# Designing a nanobody against a bacterial N-acetyltransferase

Target, a bacterial N-acetyltransferase: MSNEGLEIRHHDEGSQGEYRAHLSNSDKIGRLTWKKRGENVRVADHTLVPKEIGGRGIAAALVDALIKDARQEGFKIVPQCSYVEKKFDEHPEWSDLRAL

Starting nanobody, numbered sequentially along the chain: EVQLVESGGRLVRTGGSLRLSCAASGFPVDKALTGWFRQAPGKEREVVAAISSGGGKTWHADFVKGRFTISRDNAKNTVYLQMNSLKPEDTAVYYCAAYLRSSSGSGGDYYAYWGQGTQVTVSS

Structure prediction before any mutation:
């Protein structure tokens, strides 16, 4: 099953923010939150995909959007929730984006 | 207790080869993302290579790609870094690291555990 109409929107408040996954055929939203730590680090602290839209790779797409932004904007990531930590475990190619 | 012990660092000539070992204890090495980092004097510690938990997917930083190879021997619970075509710029203390959940509960935070490092010196 594909995620047709999947759009990741980023809400950036400066000191914190949230990636939101919207589907064209649902009012349910997947979310990945972050908080700023110091000048150049985002702590990814919560990932939530409603059960109604689960099992479609939405959480992975949220993480992918965070990774893309880290590459483009030059920040590092602290994985502080179990889903994001698992994705980093599976993706050694992201190791240069992980904050020490 | 979780421990990582690096070995194999020594003085070697430019163009030479060296294999570093990271003996892990207190956890199965294939259950953690593990990697090699290095720190030269006056520089920040930087990641060199990493190997995923489970299936052993590897990654190498661009500045070592084609010269260094990370690998893992699960039976010996050991991670390796094969270093070929060494350059003076590779001179550094090399560290092994693993990312694990805390042993104190089912939902603990992930921690980076570090070895004490092994010195690699590449002479011209």
């Amino acid at each position: 099953m594909s995620n047709e109409g999947l759009e990741i929107r980023h809400h950036d408040e400066g000191s914190q923010g949230e990636y939101r996954a919207h589907l064209s055929n649902s009012d349910k939203i997947g979310r990945l939150t972050w908080k700023k730590r110091g000048e150049n680090v985002r702590v990814a602290d919560h990932t939530l995909v409603p059960k109604e839209i689960g099992g479609r790779g939405i959480a992975a797409a949220l993480v992918d959007a965070l990774i893309k932004d880290a590459r483009q904007e030059g920040f590092k990531i602290v994985p502080q929730c179990s889903y994001v930590e698992k994705k980093f475990d599976e993706h050694p190619e992201w190791s240069d984006l992980r904050a020490l | 207790e979780v421990q990582l012990v690096e070995s194999g660092g020594r003085l070697v000539r430019t163009g030479g080869s060296l294999r570093l070992s990271c003996a892990a204890s207190g956890f199965p090495v294939d259950k953690a993302l593990t990697g090699w980092f290095r720190q030269a004097p006056g520089k920040e510690r930087e990641v060199v290579a990493a190997i995923s938990s489970g299936g052993g997917k590897t990654w190498h930083a661009d500045f070592v790609k084609g010269r260094f190879t990370i690998s893992r021997d699960n039976a010996k619970n050991t991670v390796y870094l094969q270093m070929n075509s060494l350059k003076p710029e590779d001179t550094a203390v090399y560290y092994c690291a693993a990312y694990l959940r805390s042993s104190s509960g089912s939902g603990g935070d992930y921690y980076a555990y570090w070895g004490q490092g092994t010195q690699v010196t590449v002479s011209s």

All structures and effects on binding described here are computed predictions, not measurements.

## 1. L33P

Problem: Binder L33, in CDR1, rests against target D89 and P92. What does L33P do?

Solution: Predicted affinity is far lower, and no reliable binding pose emerges. Proline shortens the hydrophobic side chain and constrains the backbone, and either change could be responsible. The starting design remains the incumbent.

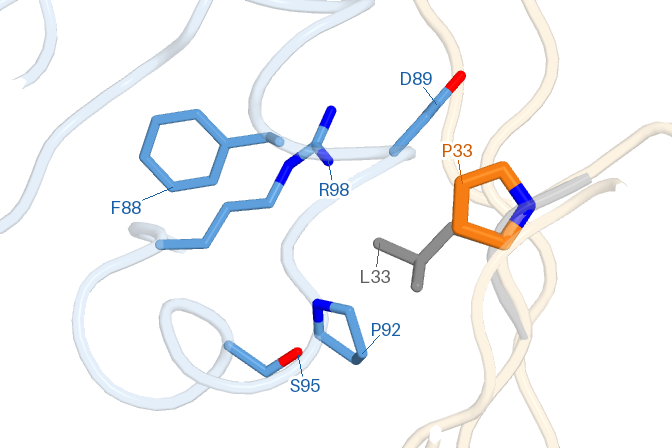
L33P overlaid on the earlier pose near target F88, D89 and P92, with the old side chain gray, the new one orange and target residues blue. These views use one predicted model apiece and draw its polar contacts as dashes; the text goes by what most predictions agree on, which may be fewer bonds.

## 2. S53A and Y99F

Problem: Binder S53 in CDR2 grazes target D89, while binder Y99 in CDR3 lies against target R98. What happens when S53A and Y99F remove a hydroxyl from each?

Solution: The design ranks lower and is set aside. Both positions keep their contacts, binder R101 reaches target S82, and binder Y110 hydrogen-bonds to target R98. These contacts do not explain the decline, and neither mutation can be blamed alone.

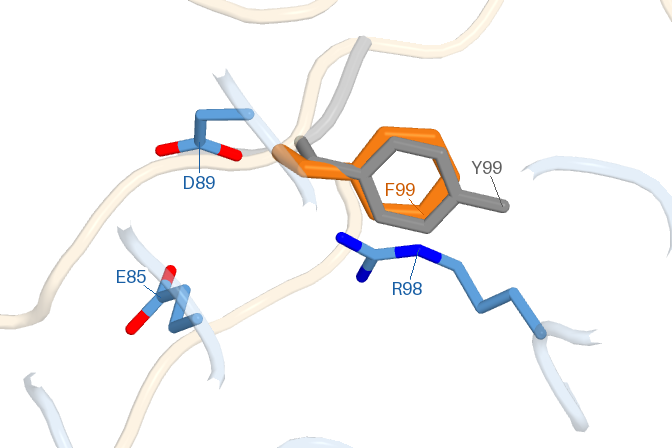
Y99F with target E85, D89 and R98.

## 3. L33D

Problem: L33D puts a carboxylate where the binder's leucine meets target D89 and P92. How does the interface respond?

Solution: The modelled interface deteriorates sharply, leaving no dependable pose. Aspartate probably repels target D89 while giving up nonpolar contact. Leucine stays.

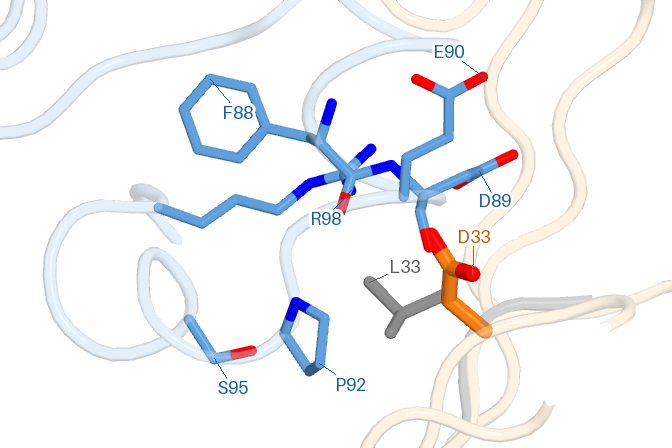
L33D overlaid on the earlier pose near target D89, E90 and P92.

## 4. D30N

Problem: Binder D30, in CDR1, has no lasting contact with the target. Does removing its charge with D30N matter?

Solution: The mutation is predicted to be neutral and is not kept. Asparagine also finds no steady partner, which likely explains the indifference.

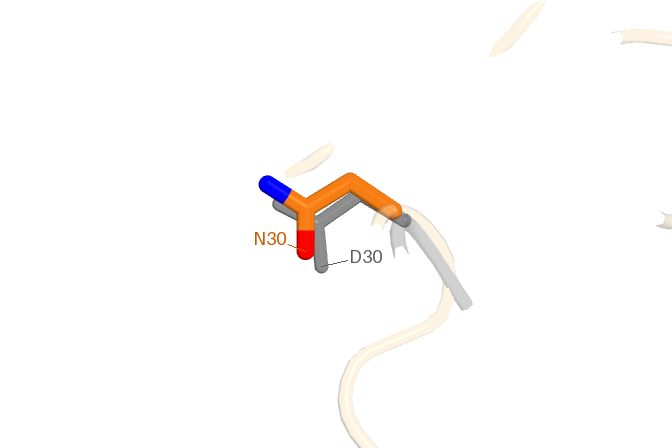
D30N, with no target residue close enough to draw.

## 5. A50H and S52W

Problem: The binder's small CDR2 residues A50 and S52 both touch target P92. What follows when A50H and S52W introduce aromatic rings?

Solution: The pair is computed to be highly unfavorable and is dropped. The nanobody cannot be placed with confidence. Rings can stack on proline, but there may be too little room for one or both here.

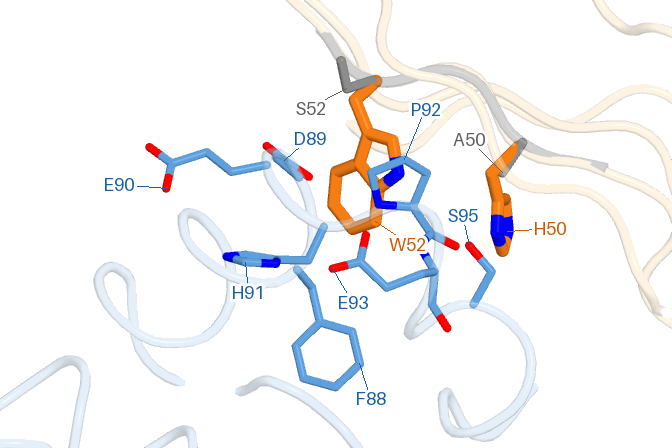
A50H and S52W overlaid on the earlier pose near target D89, P92 and S95.

## 6. S52T and S53E

Problem: Binder S52 sits against target P92, and binder S53 brushes target D89. How do S52T and S53E fare?

Solution: The design ranks far below the incumbent and has no convincing pose. Glutamate may repel target D89, or threonine's extra methyl may crowd the site; the pair cannot distinguish these explanations.

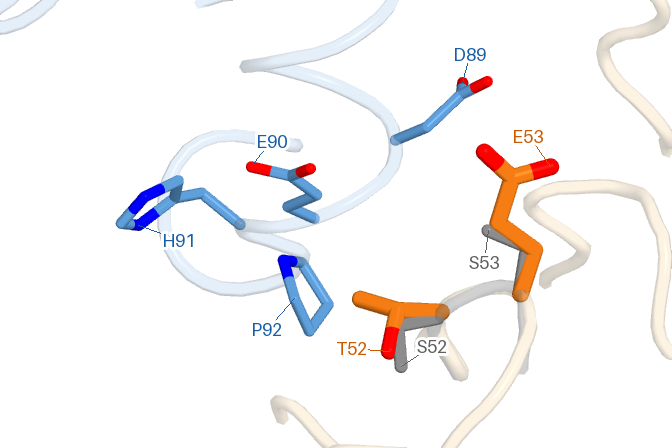
S52T and S53E overlaid on the earlier pose near target D89, E90 and P92.

## 7. R101S

Problem: Binder R101, in CDR3, makes no consistent target contact. What is the effect of shortening it with R101S?

Solution: Predicted affinity is lower, so arginine stays. Yet the serine hydrogen-bonds to target E85, and binder Y110 gains contact with target P79. The contacts leave the loss unexplained: an added hydrogen bond does not guarantee a better design.

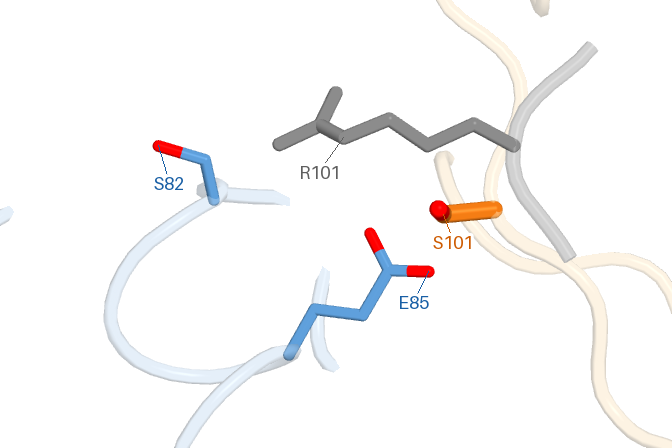
R101S with target S82 and E85.

## 8. Y99V

Problem: Binder Y99 leans on target R98. What happens when Y99V trades its ring for a small, branched hydrophobic group?

Solution: The design ranks about level with the incumbent, which is retained. Valine only skims target E85 and R98, and binder L33 and A50 lose contact with target P92. Meanwhile, binder R45 meets target L100, and binder S53 hydrogen-bonds to target D89 through backbone and side chain. Gains and losses plausibly cancel.

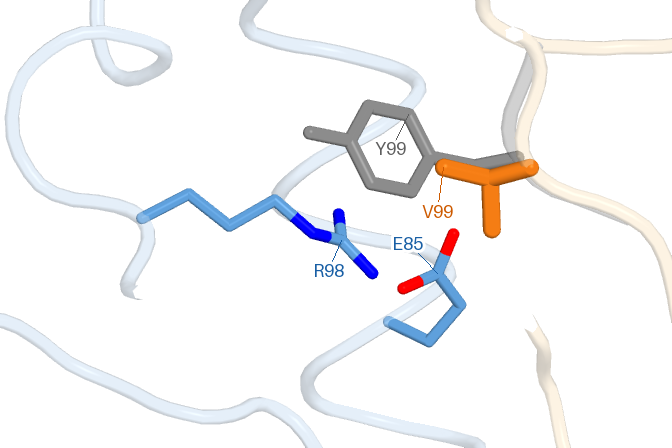
Y99V with target E85 and R98.

## 9. R101K and Y110V

Problem: In the binder's CDR3, R101 lacks a steady partner and Y110 touches target E85. What do R101K and Y110V do together?

Solution: The modelled interface improves, and this design becomes the incumbent. Lysine also lacks a steady partner, while valine keeps the contact with target E85. The binder's L33 backbone and S53 gain hydrogen bonds to target D89. A less bulky CDR3 may let the other loops settle closer, though neither mutation can be credited separately.

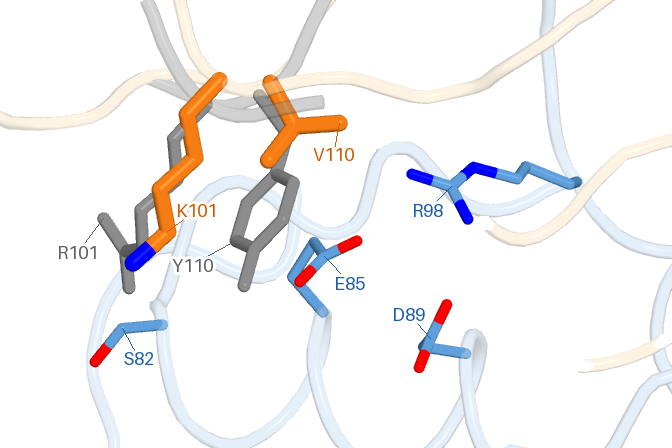
R101K and Y110V with target S82, E85, D89 and R98.

## 10. K101Y

Problem: Binder K101 has no stable hold on the target. How does the aromatic replacement K101Y compare?

Solution: Predicted affinity is higher, and K101Y joins the incumbent. Tyrosine lies against target S82, probably offering a broader, more rigid surface than lysine or serine. Binder F37 and R45 gain contact with target L100, and binder S52 hydrogen-bonds to the backbone of target D89. In exchange, binder L33 loses its backbone bond to target D89, and binder L33 and S52 ease off target P92.

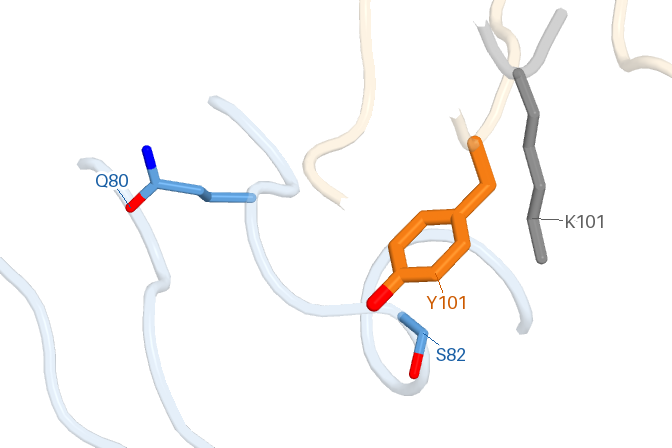
K101Y with target Q80 and S82.

## 11. S52D

Problem: Binder S52 now nestles against target D89 and hydrogen-bonds to its backbone. What does S52D do?

Solution: It is predicted to be strongly deleterious, with no trustworthy pose, so serine stays. Charged aspartate cannot donate a hydrogen bond as the hydroxyl can, and nearby target D89 and E90 probably repel it.

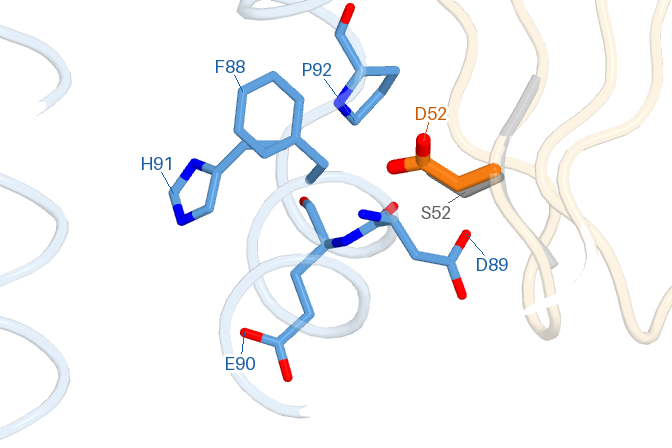
S52D overlaid on the earlier pose near target D89, E90 and P92.

## 12. L33Y

Problem: In the incumbent, binder L33 contacts target D89. How does the larger side chain of L33Y fare?

Solution: The design ranks lower and is not kept. Tyrosine touches target D89 and R98 and hydrogen-bonds to target S95, while binder V110 and target Q80 form a bond between their backbones. These gains do not account for the result. The ring may preserve nonpolar contact better than proline or aspartate, yet fit less comfortably than leucine.

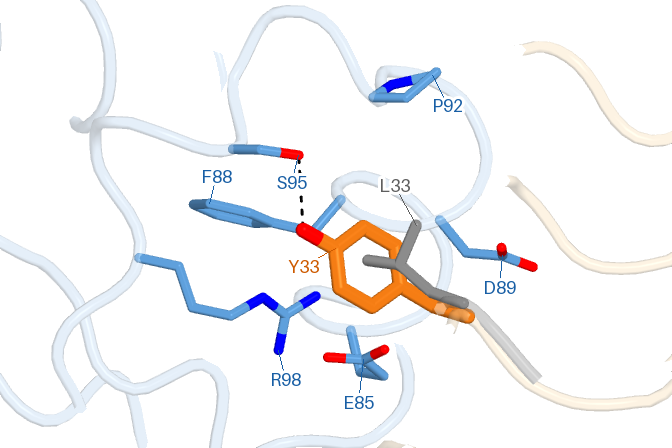
L33Y with target D89, S95 and R98.

## 13. L33R and S53K

Problem: Target D89 touches binder L33 and forms hydrogen bonds with binder S53. What happens when L33R and S53K offer it positive charges?

Solution: Predicted affinity is much lower, no clear pose is found, and the incumbent stands. Despite complementary charges, one or both long side chains probably disrupt the close fit around target D89.

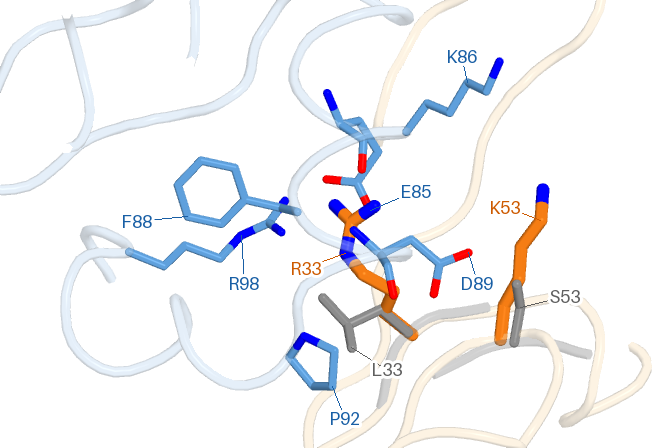
L33R and S53K overlaid on the earlier pose near target E85, D89 and R98.

## 14. K57H and W59Y

Problem: In CDR2, binder K57 touches target P92 and forms a salt bridge with target E93. Binder W59 spans target P92, E93, S95 and D96. What is the effect of K57H with W59Y?

Solution: The modelled interface deteriorates severely, the pose becomes uncertain, and both mutations are discarded. Mostly uncharged histidine is a poor salt-bridge partner, and tyrosine covers less surface than tryptophan. Either could contribute.

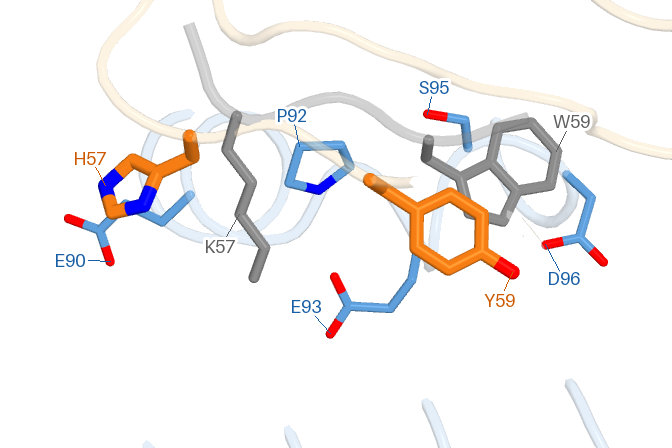
K57H and W59Y with target P92, E93, S95 and D96.

## 15. Y99Q

Problem: The ring of binder Y99 still rests on target R98. How does the flexible amide introduced by Y99Q compare?

Solution: The design ranks far below the incumbent and lacks a reliable pose. Since valine is tolerated in the starting design, this position seems to need hydrophobic character more than a ring as such.

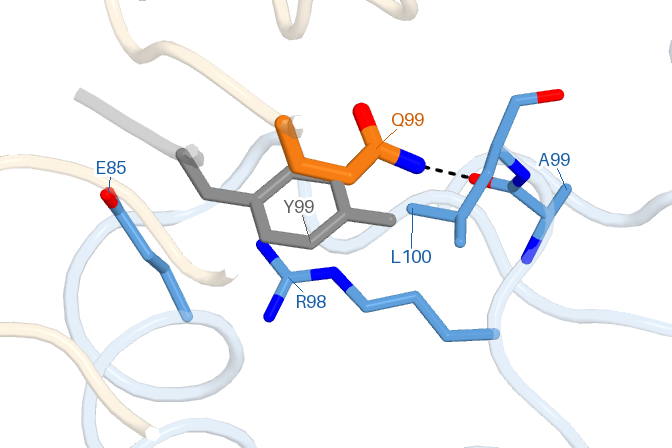
Y99Q with target E85, R98 and L100.

## 16. S52G

Problem: S52G removes the binder side chain that touches target D89 and bonds to its backbone. What follows?

Solution: The mutation is computed to be very unfavorable and is rejected. Glycine makes only glancing contact with target D89 and P92. Binder S53 loses its hydrogen bonds to target D89, although binder L33 regains target P92. Serine at binder position 52 probably helps hold its neighbor in place, whereas glycine loosens the loop.

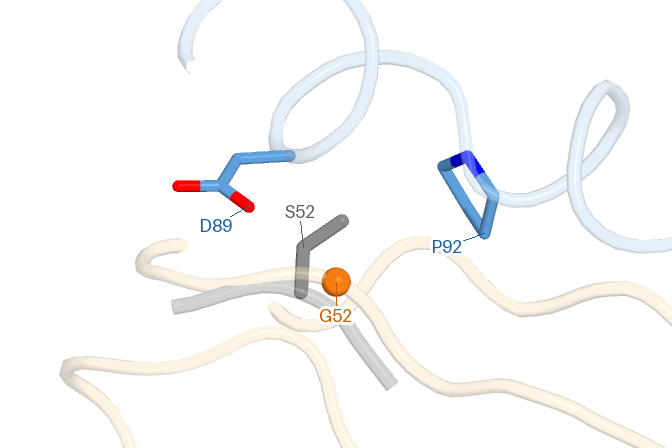
S52G with target D89 and P92.

## 17. A50M and K57L

Problem: Binder A50 just reaches target P92 and S95, while binder K57 contacts target P92 and pairs with target E93. How do the hydrophobic replacements A50M and K57L fare?

Solution: Predicted affinity falls steeply, with no well-defined pose, and the incumbent is unchanged. Leucine cannot form the salt bridge, and methionine may overfill a tight space. Their separate effects are unknown.

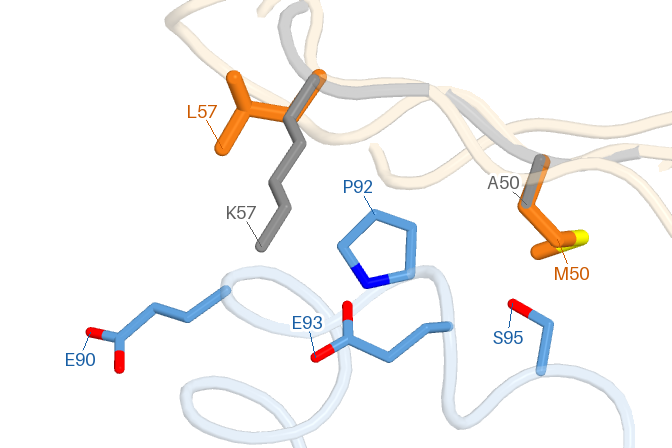
A50M and K57L overlaid on the earlier pose near target P92, E93 and S95.

## 18. Y99F

Problem: Binder Y99 contacts target R98. What does Y99F do as the only mutation to the incumbent?

Solution: It is predicted to be beneficial and is kept. Phenylalanine lies against both target E85 and R98. Binder L33 gains contact with target F88, binder S52 with target P92, and binder Y101 with target E85. A nonpolar ring seems to fit best, consistent with the valine and glutamine results. This casts suspicion on S53A in design 2, although the surrounding CDR3 also differs.

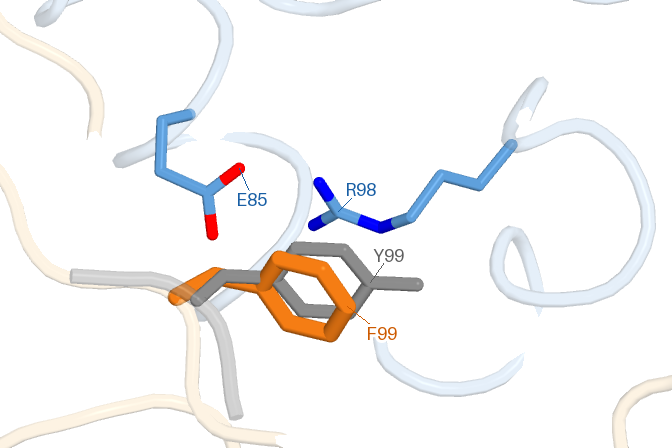
Y99F with target E85 and R98.

## The resulting nanobody

Design 18 is the best overall and ranks far higher than the starting nanobody. It carries Y99F, R101Y (by way of lysine) and Y110V, all in CDR3, and its interface is predicted with confidence.

Final sequence: EVQLVESGGRLVRTGGSLRLSCAASGFPVDKALTGWFRQAPGKEREVVAAISSGGGKTWHADFVKGRFTISRDNAKNTVYLQMNSLKPEDTAVYYCAAFLYSSSGSGGDVYAYWGQGTQVTVSS

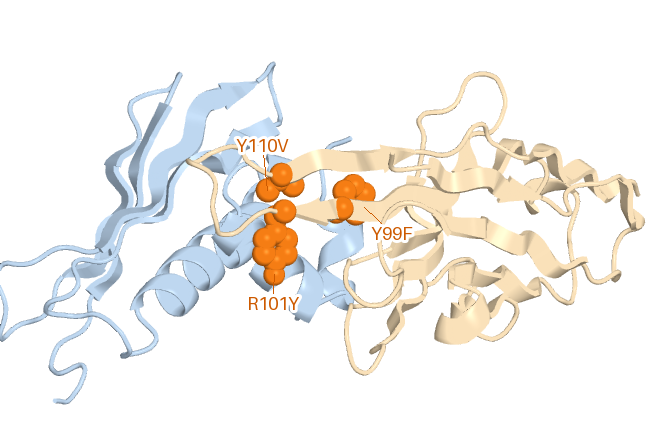
The whole final complex, with the target pale blue, the binder pale orange and side chains that differ from the start as orange spheres.

## What this target wants from a binder

Around target F88, D89 and P92, the predictions favor a close fit: a medium-sized hydrophobic leucine at binder position 33, and small, hydrogen-bonding serines at 52 and 53. Binder K57 supplies a positive charge for target E93, and binder W59 lays a broad ring across target P92, E93, S95 and D96. The case for keeping binder A50, S53, K57 and W59 rests on contacts and paired mutations only.

In the binder's CDR3, the predictions favor a nonpolar ring at 99 against target E85 and R98, and tyrosine at 101 against target S82, E85 and K86. Compact binder V110, never tested alone, fits beside target P79, Q80, C81 and E85. The untested framework also takes part: binder F37, R45 and W114 surround target L100, and binder V47 meets target S95 and D96.

The predictions disfavor aspartate at binder positions 33 and 52, proline or tyrosine at 33, glycine at 52, glutamine at 99 and serine at 101. Paired mutations that add bulk to CDR2 or crowd positive charges around target D89 also rank far lower. Although this target surface is acidic, it appears to reward snug packing and well-placed short polar groups more than added charge.